The target is the uncharacterized protein FPV248 from Fowlpox virus.

Target sequence: MEIKVESINNNFCKLSYEDIEIIMMKENEYINATRLCSSRGRDILDWMSKESSVELINELDRINRSCNDYYDYRGIVLNVVSDSETSELYVHRDLILHISHWISPLFSLKVVKFINSYIQDSYQLEYELIHKKSLMDQLKEIILLNDDNNM

Starting binder sequence: SLNAAKVILFIILALELVKESFSPNGTVSKKTLKKAVKKVSNTRRGKMIEEGGKEFEKFIDSLGDNISKKQIYDFAESQL

In silico complex, binder last:
Amino acid sequence: MEIKVESINNNFCKLSYEDIEIIMMKENEYINATRLCSSRGRDILDWMSKESSVELINELDRINRSCNDYYDYRGIVLNVVSDSETSELYVHRDLILHISHWISPLFSLKVVKFINSYIQDSYQLEYELIHKKSLMDQLKEIILLNDDNNM
Amino acid sequence: SLNAAKVILFIILALELVKESFSPNGTVSKKTLKKAVKKVSNTRRGKMIEEGGKEFEKFIDSLGDNISKKQIYDFAESQL
């Protein structure tokens, strides 16, 4: 199964994998948790009120502040004001599995498959881009070029 | 170069979508091929190599209404 990417505008995109749709900020890859939860009949604020969730957010915030890789780091949870489809709460991607498991264990299995596919696409592409001679061989196979006569 | 690899890979992804649409004389319509380019561009992998897709689409736009396997192969090879 392949991840489908649809740009909503310059700042947001929609990722689709099987029956899951995720709205993501292009700048930082934060995920719209409001929509993730509401699409499954849950409220992100219920998850955020849990003591264990507060602890996760605080620890992730501490880790991310110590990295100093991002001068524009704005926190783990962002309240975004934009169009109705793209507004509300966005979270750092490391929280997605915790939120998904809280929604349901079955849903979290689907989200894990989605995340693994997302990561594997990146690694596979880097490998293929390094080996461009192999790419030309693959191209020949697709268009059935057994010799130059059929080009 | 990295850009050449992106072009060739984008072509591969697009051709996987249309390989059964080539006529017996080895051509596919520009319309069919451009639909495949758009479909690849809407995938995560296509977005990661979108520069290759832009270059391939410029090439396609420069051609007539029927595009041959040889034209596509020669273009890919020219990127090396």

All structures and binding changes described here are computational predictions, and none has been observed experimentally.

## Candidate 1

What does Glu77→Lys, a charge reversal in the binder's helix 4, do to the starting design?

Prediction: Binding is essentially unchanged. Neither version can be placed reliably on the target, so there are no contacts to interpret. The starting design remains the parent, the best design so far, on which the next candidate is built.

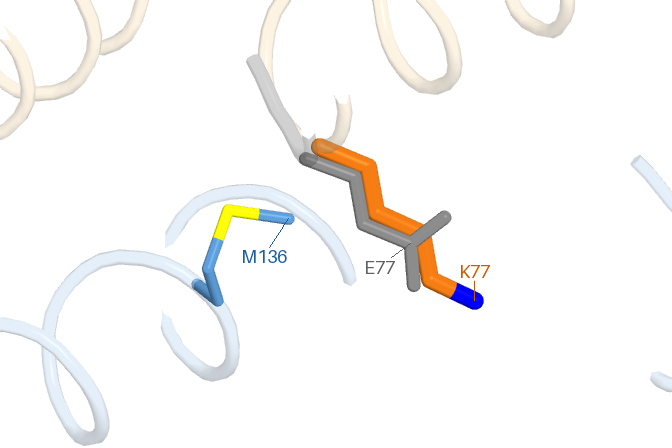
Binder Glu77→Lys with target Met136, showing the old side chain in gray, the new one in orange and the target in blue. In every panel, a dashed line is a polar contact in that particular model; only those that persist from model to model count as bonds in the text.

## Candidate 2

How does the binder fare with Val18→Ile/Ser21→Ala/Asn25→Ser/Leu63→Gln, which alters helix 1 at position 18 and loops elsewhere?

Prediction: It ranks about level with the parent. Its position on the target is still uncertain, and the mutations are dropped.

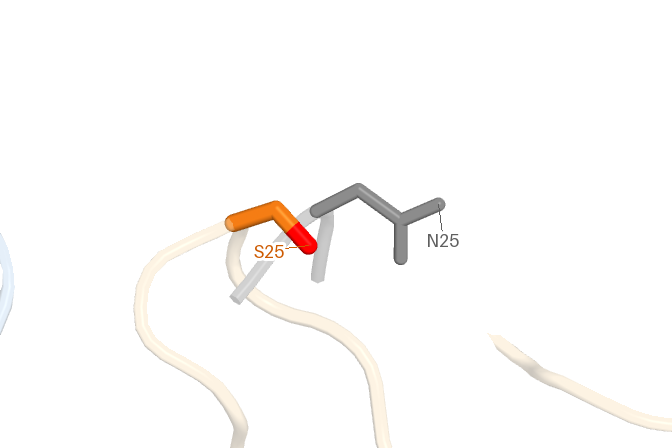
Binder Asn25→Ser, with no target residue near enough to draw.

## Candidate 3

What follows from Ser1→Glu/Ile8→Val/Thr43→Lys/Met48→Lys in the binder?

Prediction: This is a poorer predicted binder, and the parent stays. The mutations shorten a side chain in helix 1 and add charges at loop positions 1 and 43 and in helix 3. With no dependable placement before or after, the loss cannot be traced to a particular contact or mutation.

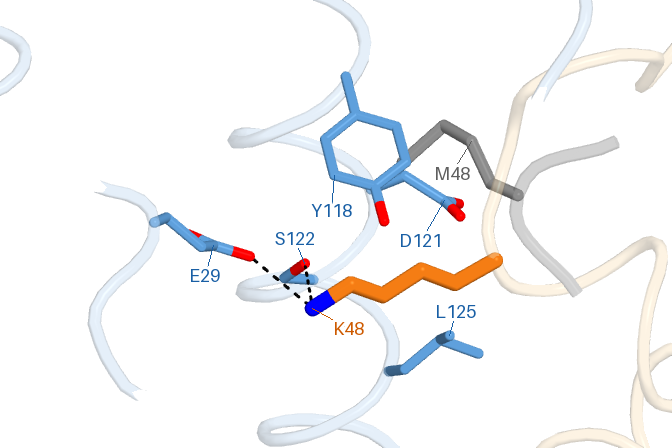
Binder Met48→Lys, with the old binder overlaid on the new pose, near target Tyr118, Asp121, Ser122 and Leu125.

## Candidate 4

What happens when Leu80→Gln makes the binder's last residue polar?

Prediction: Binding is slightly improved, and this becomes the parent. The binder now has a defined placement, with Gln80 grazing target Lys132 and Met136. An amide may suit a chain end near a lysine better than leucine does, though such light contact explains little.

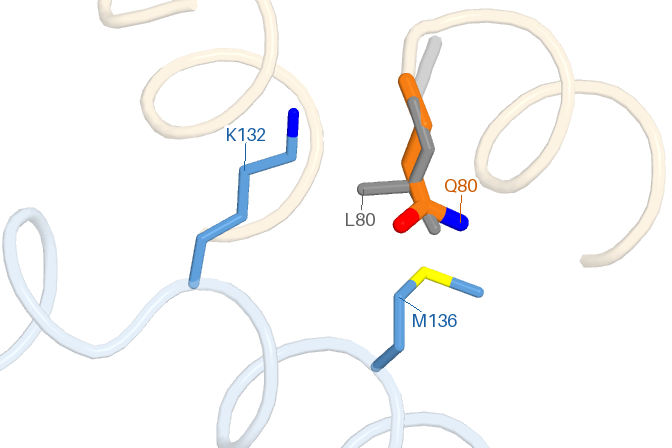
Binder Leu80→Gln beside target Lys132 and Met136.

## Candidate 5

Does shortening that same side chain with Gln80→Asn matter?

Prediction: The ranking hardly moves. Binder Asn80 hydrogen-bonds to target Lys132, which glutamine only brushes. Among other shifts, binder Lys69 trades a hydrogen bond to the backbone of target Ile143 for a salt bridge with target Asp147. The new polar contacts bring no net advantage, and Gln80 stays.

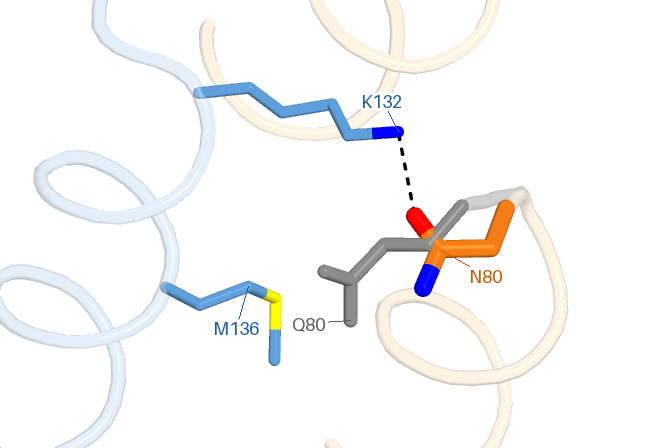
Binder Gln80→Asn beside target Lys132 and Met136.

## Candidate 6

What is the effect of Leu9→Met/Leu15→Trp/Phe22→Ser/Tyr73→Met, spanning the binder's helix 1, the following loop and helix 4?

Prediction: Binding is about the same, so the parent is retained. In the parent, Leu9 rests against target Leu125, Glu128, Leu129 and Leu135, Leu15 meets target Ile142, and Phe22 skims target Asn146. Binder Tyr73 lies across target Met136, Leu139, Lys140 and Ile143. The candidate has no reliable placement, so contacts cannot explain why its ranking holds.

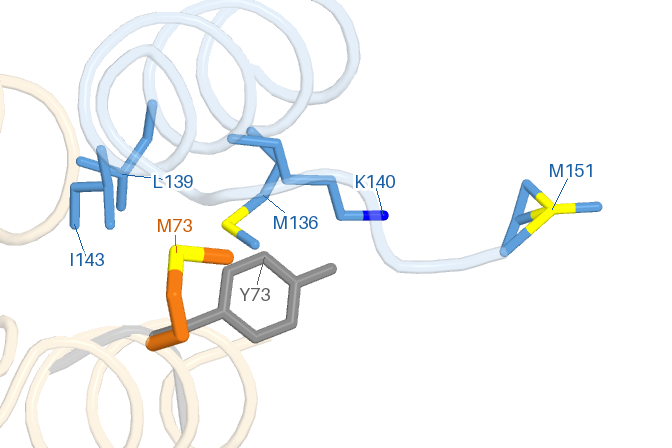
Binder Tyr73→Met among target Met136, Leu139, Lys140 and Ile143.

## Candidate 7

What does the binder mutation Leu15→Trp do on its own?

Prediction: Again the candidate ranks alongside the parent, and it is set aside. Leucine contacts target Ile142, whereas the bulkier tryptophan leaves the binder's position unresolved. This mutation alone is enough to blur the placement without appreciably changing the ranking.

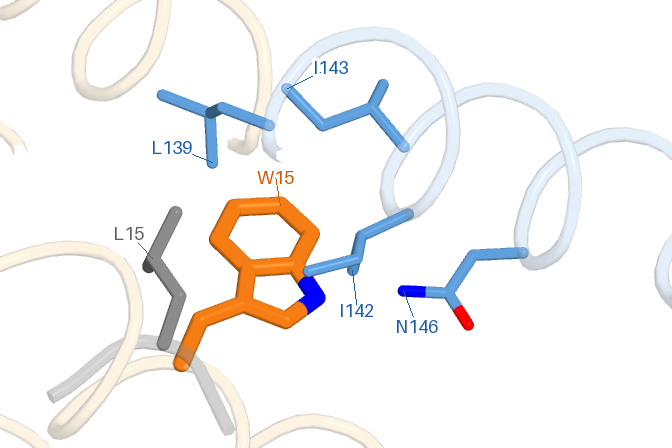
Binder Leu15→Trp near target Leu139, Ile142, Ile143 and Asn146.

## Candidate 8

How does Lys47→Leu, which removes a charge from the binder's helix 3, compare with the parent?

Prediction: It is a slightly better predicted binder, and Leu47 is carried forward. Lysine touches target Val5; leucine keeps that contact and also reaches target Cys13 and Lys26. A nonpolar side chain plausibly suits the valine and cysteine, and it avoids putting a positive charge beside the target's lysine.

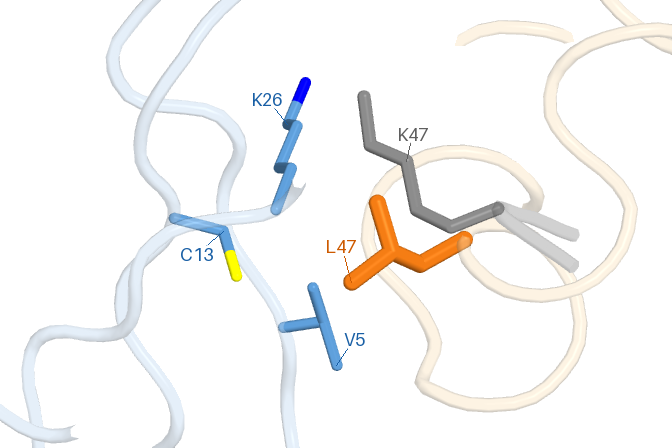
Binder Lys47→Leu with target Val5, Cys13 and Lys26.

## Candidate 9

What comes of adding a hydroxyl to the binder's helix 1 with Ala14→Ser?

Prediction: Binding is effectively unchanged, and Ala14 stays. Neither side chain makes lasting contact with the target, which probably explains the indifference. Some contacts shift elsewhere, with binder Met48 gaining target Asp121 and binder Tyr73 losing target Leu139.

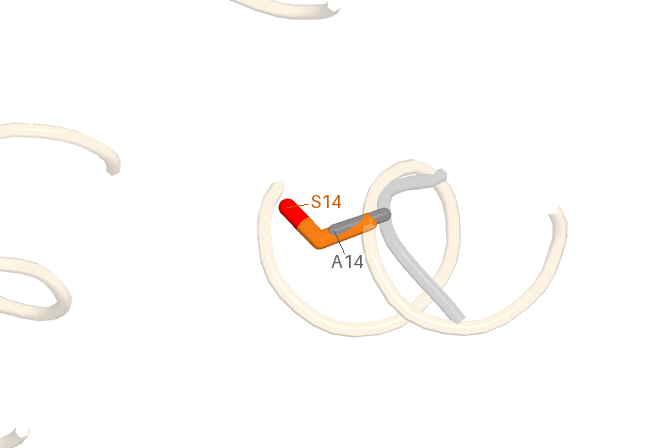
Binder Ala14→Ser, with no target residue within drawing distance.

## Candidate 10

How does the binder respond to Ala76→Met in helix 4?

Prediction: It ranks worse, and the mutation is discarded. Binder Ala76 sits against target Met136, but with methionine here the complex has no well-defined arrangement. A likely reading is that the two helices approach too closely to admit a long side chain.

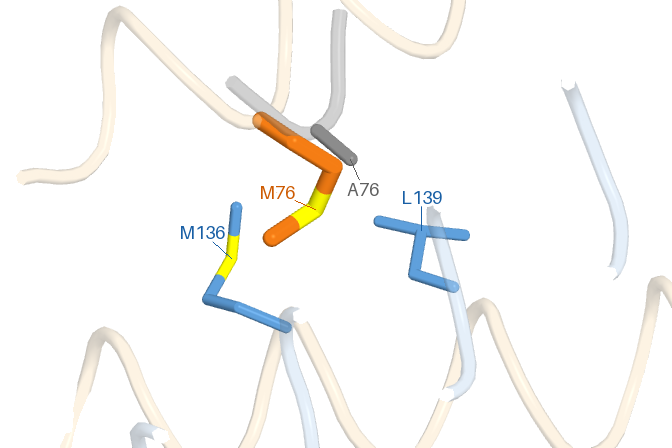
Binder Ala76→Met beside target Met136 and Leu139.

## Candidate 11

What does Leu2→Met/Asn3→Leu/Val28→Ile/Arg44→Pro do across the binder's helix 1, strand 1 and helix 3?

Prediction: Binding is greatly improved, and all four mutations pass into the new parent. Binder Arg44 lies against target Val5, Tyr118 and Asp121 and hydrogen-bonds to target Tyr118 and Ser122. Proline gives up those hydrogen bonds, keeps the packing and adds target Ile3. Nearby, binder Met48 gains contact with target Tyr118.

Binder position 2 loosens its contact with target Leu129, while positions 3 and 28 have no consistent target partner in either design. Proline's rigid ring may steady the start of helix 3 and fit the largely nonpolar patch, but this candidate alone cannot assign the credit.

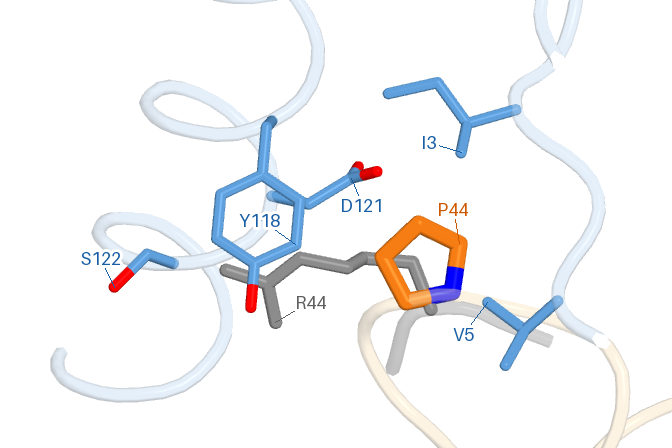
Binder Arg44→Pro with target Ile3, Val5, Tyr118, Asp121 and Ser122.

## Candidate 12

What happens when Arg45→Phe puts an aromatic ring in the binder's helix 3?

Prediction: Binding is reduced, so Arg45 remains. Both side chains contact target Asp121 and Leu125, and phenylalanine adds target Gln124. However, binder Leu9 loses target Leu125 and Leu129. That loss, or the removal of a positive charge near the target's aspartate, may outweigh the added contact.

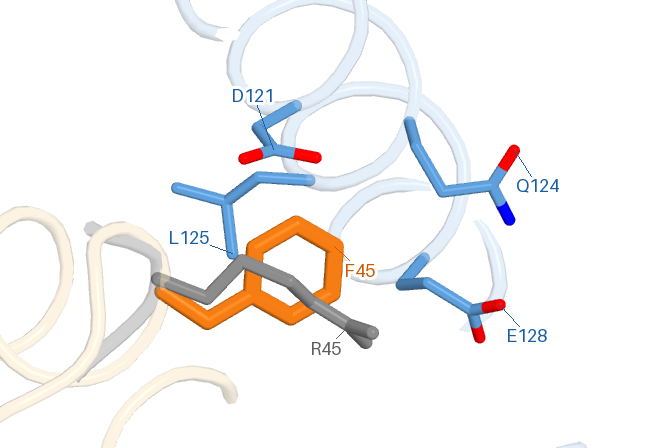
Binder Arg45→Phe near target Asp121, Gln124, Leu125 and Glu128.

## Candidate 13

Where does Thr43→Trp, in the binder loop leading into helix 3, rank?

Prediction: It ranks far worse than the parent and is dropped. Threonine lightly touches target Ile3 and Val5, while tryptophan, despite its size, only grazes Val5. Farther away, binder Ile11 loses target Leu139, and binder Leu15 and Lys19 gain target Ile142. The large ring may shift the binder without finding a pocket of its own.

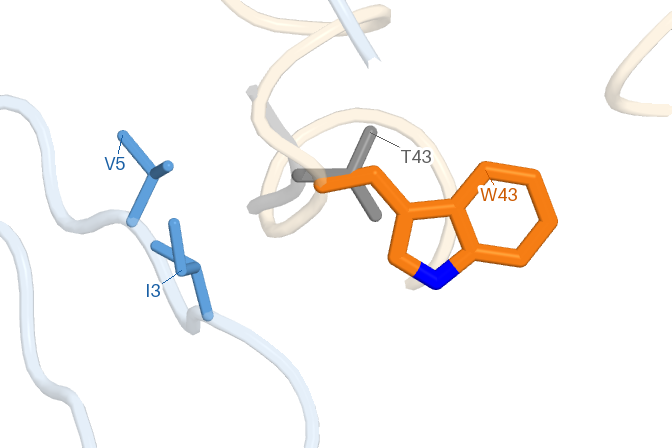
Binder Thr43→Trp beside target Ile3 and Val5.

## Candidate 14

What if Pro44→Arg restores the binder's original residue while the other mutations from candidate 11 stay?

Prediction: The result is a much poorer predicted binder, and Pro44 is kept. Arginine still meets target Ile3, Val5 and Tyr118, and it forms a hydrogen bond to the Tyr118 backbone and a salt bridge with target Asp121. Yet the backbone hydrogen bond between binder Asn42 and target Val5 disappears, as do the contacts of binder Leu9 with target Leu125 and binder Arg45 with target Asp121.

This reversal isolates position 44 and supports proline as a major source of the earlier gain. Its value may lie in holding the neighbouring backbone against the target's strand.

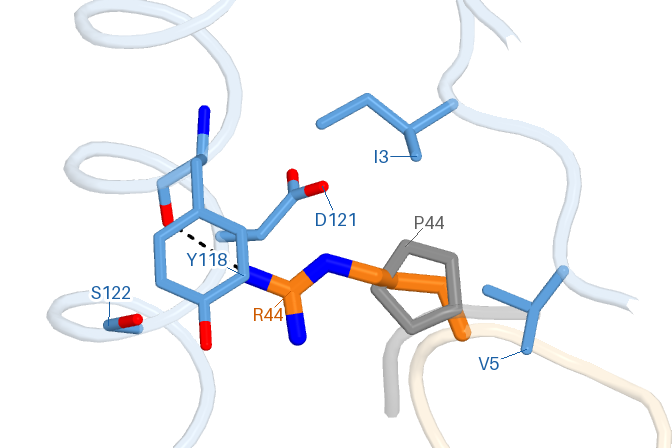
Binder Pro44→Arg with target Ile3, Val5, Tyr118, Asp121 and Ser122.

## Candidate 15

How does Ile8→Leu/Asn42→Leu/Met48→Phe/Gln80→Phe, affecting the binder's first three helices and its last residue, turn out?

Prediction: Binding is sharply reduced, and the parent stands. In the parent, Ile8 contacts target Leu135 and Met136, Asn42 pairs its backbone with that of target Val5, Met48 nestles against target Tyr118, Ser122 and Leu125, and Gln80 brushes target Met136. The candidate cannot be positioned with confidence. All the new residues are hydrophobic, which suggests that nonpolar character alone is insufficient, but no single mutation can be blamed.

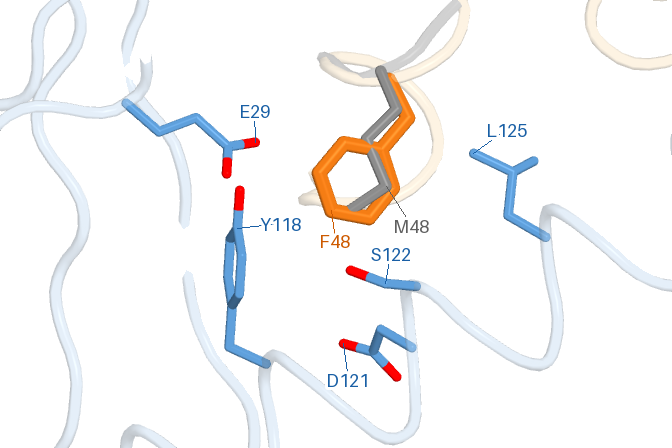
Binder Met48→Phe near target Tyr118, Asp121, Ser122 and Leu125.

## Candidate 16

What does enlarging a side chain in the binder's helix 1 with Ile12→Trp do?

Prediction: The candidate ranks far worse, so Ile12 stays. Isoleucine fits against target Leu135, Leu139 and Ile142. Tryptophan keeps the latter two and hydrogen-bonds to target Gln138, but loses Leu135. Binder Ile8 also loses target Leu135, and binder Tyr73 loses target Leu139 and Ile143. The ring seems to pry apart the nonpolar interface, at a cost that new contacts near the binder's N-terminus do not repay.

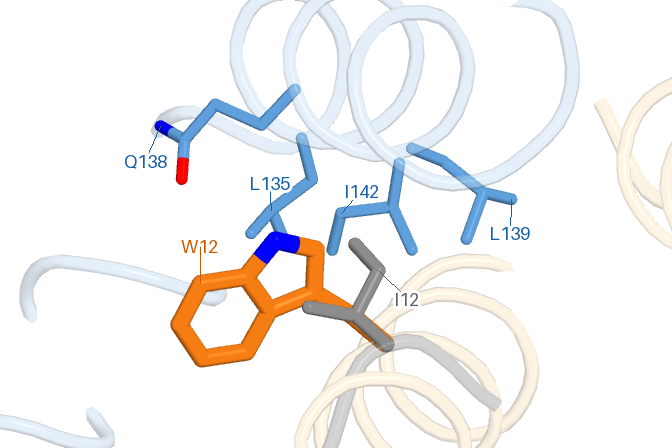
Binder Ile12→Trp among target Leu135, Gln138, Leu139 and Ile142.

## Candidate 17

What is the effect of Ile8→Met, exchanging a branched side chain for a flexible one in the binder's helix 1?

Prediction: Binding is greatly reduced, and the mutation is not kept. Isoleucine covers target Leu135 and Met136, whereas methionine lies against target Lys132 instead. Binder Ile11 and Tyr73 both lose target Leu139. Isoleucine's compact shape probably helps seat this helix on the target's nonpolar face.

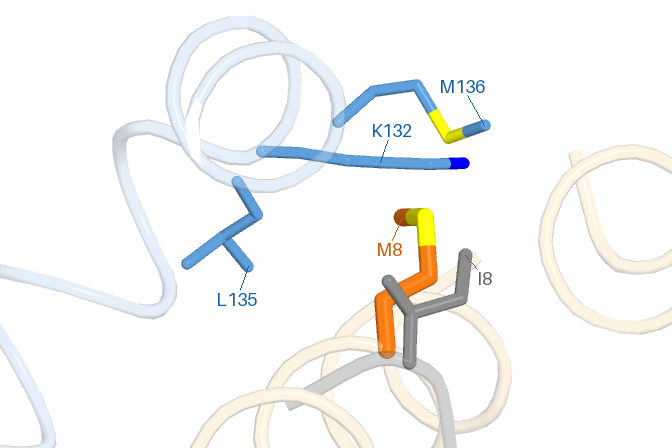
Binder Ile8→Met with target Lys132, Leu135 and Met136.

## The final design

The best design is candidate 11, a far better predicted binder than the start, with a modelled interface of moderate confidence. It carries Leu2→Met/Asn3→Leu/Val28→Ile/Arg44→Pro/Lys47→Leu/Leu80→Gln.

Final binder sequence: SMLAAKVILFIILALELVKESFSPNGTISKKTLKKAVKKVSNTPRGLMIEEGGKEFEKFIDSLGDNISKKQIYDFAESQQ

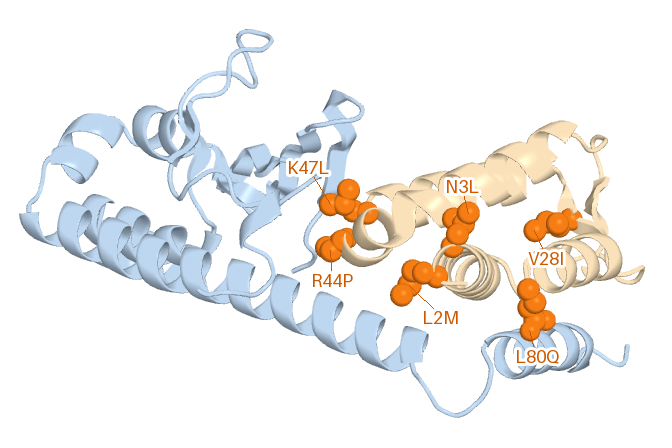
The whole final complex, with the target in pale blue, the binder in pale orange and side chains that differ from the start as orange spheres.

## What this target wants

The predictions favor closely fitted, mostly nonpolar contact in two regions. One is the target's helical surface from Leu125 to Ile143, met by binder Ile8, Leu9, Ile11 and Ile12 from helix 1 and by Tyr73 and Ala76 from helix 4. Isoleucine is preferred to the alternatives tried at 8 and 12, and a small side chain at 76. The aliphatic residues at 9 and 11 and the aromatic ring at 73 make contacts but are not tested individually.

The other region surrounds target Ile3, Val5 and Tyr118. Here the predictions favor proline at binder position 44, along with the backbone hydrogen bond from binder Asn42 to target Val5, and, more mildly, leucine at 47. Binder Met48 adds nonpolar packing, Arg45 is preferred to phenylalanine beside target Asp121, and Glu50 forms a salt bridge with target Lys26.

The predictions argue against tryptophan at binder positions 12 and 43, methionine at 8 and 76, and arginine at 44. They favor preserving the nonpolar fit and backbone pairing over adding a side-chain hydrogen bond or salt bridge that disturbs them.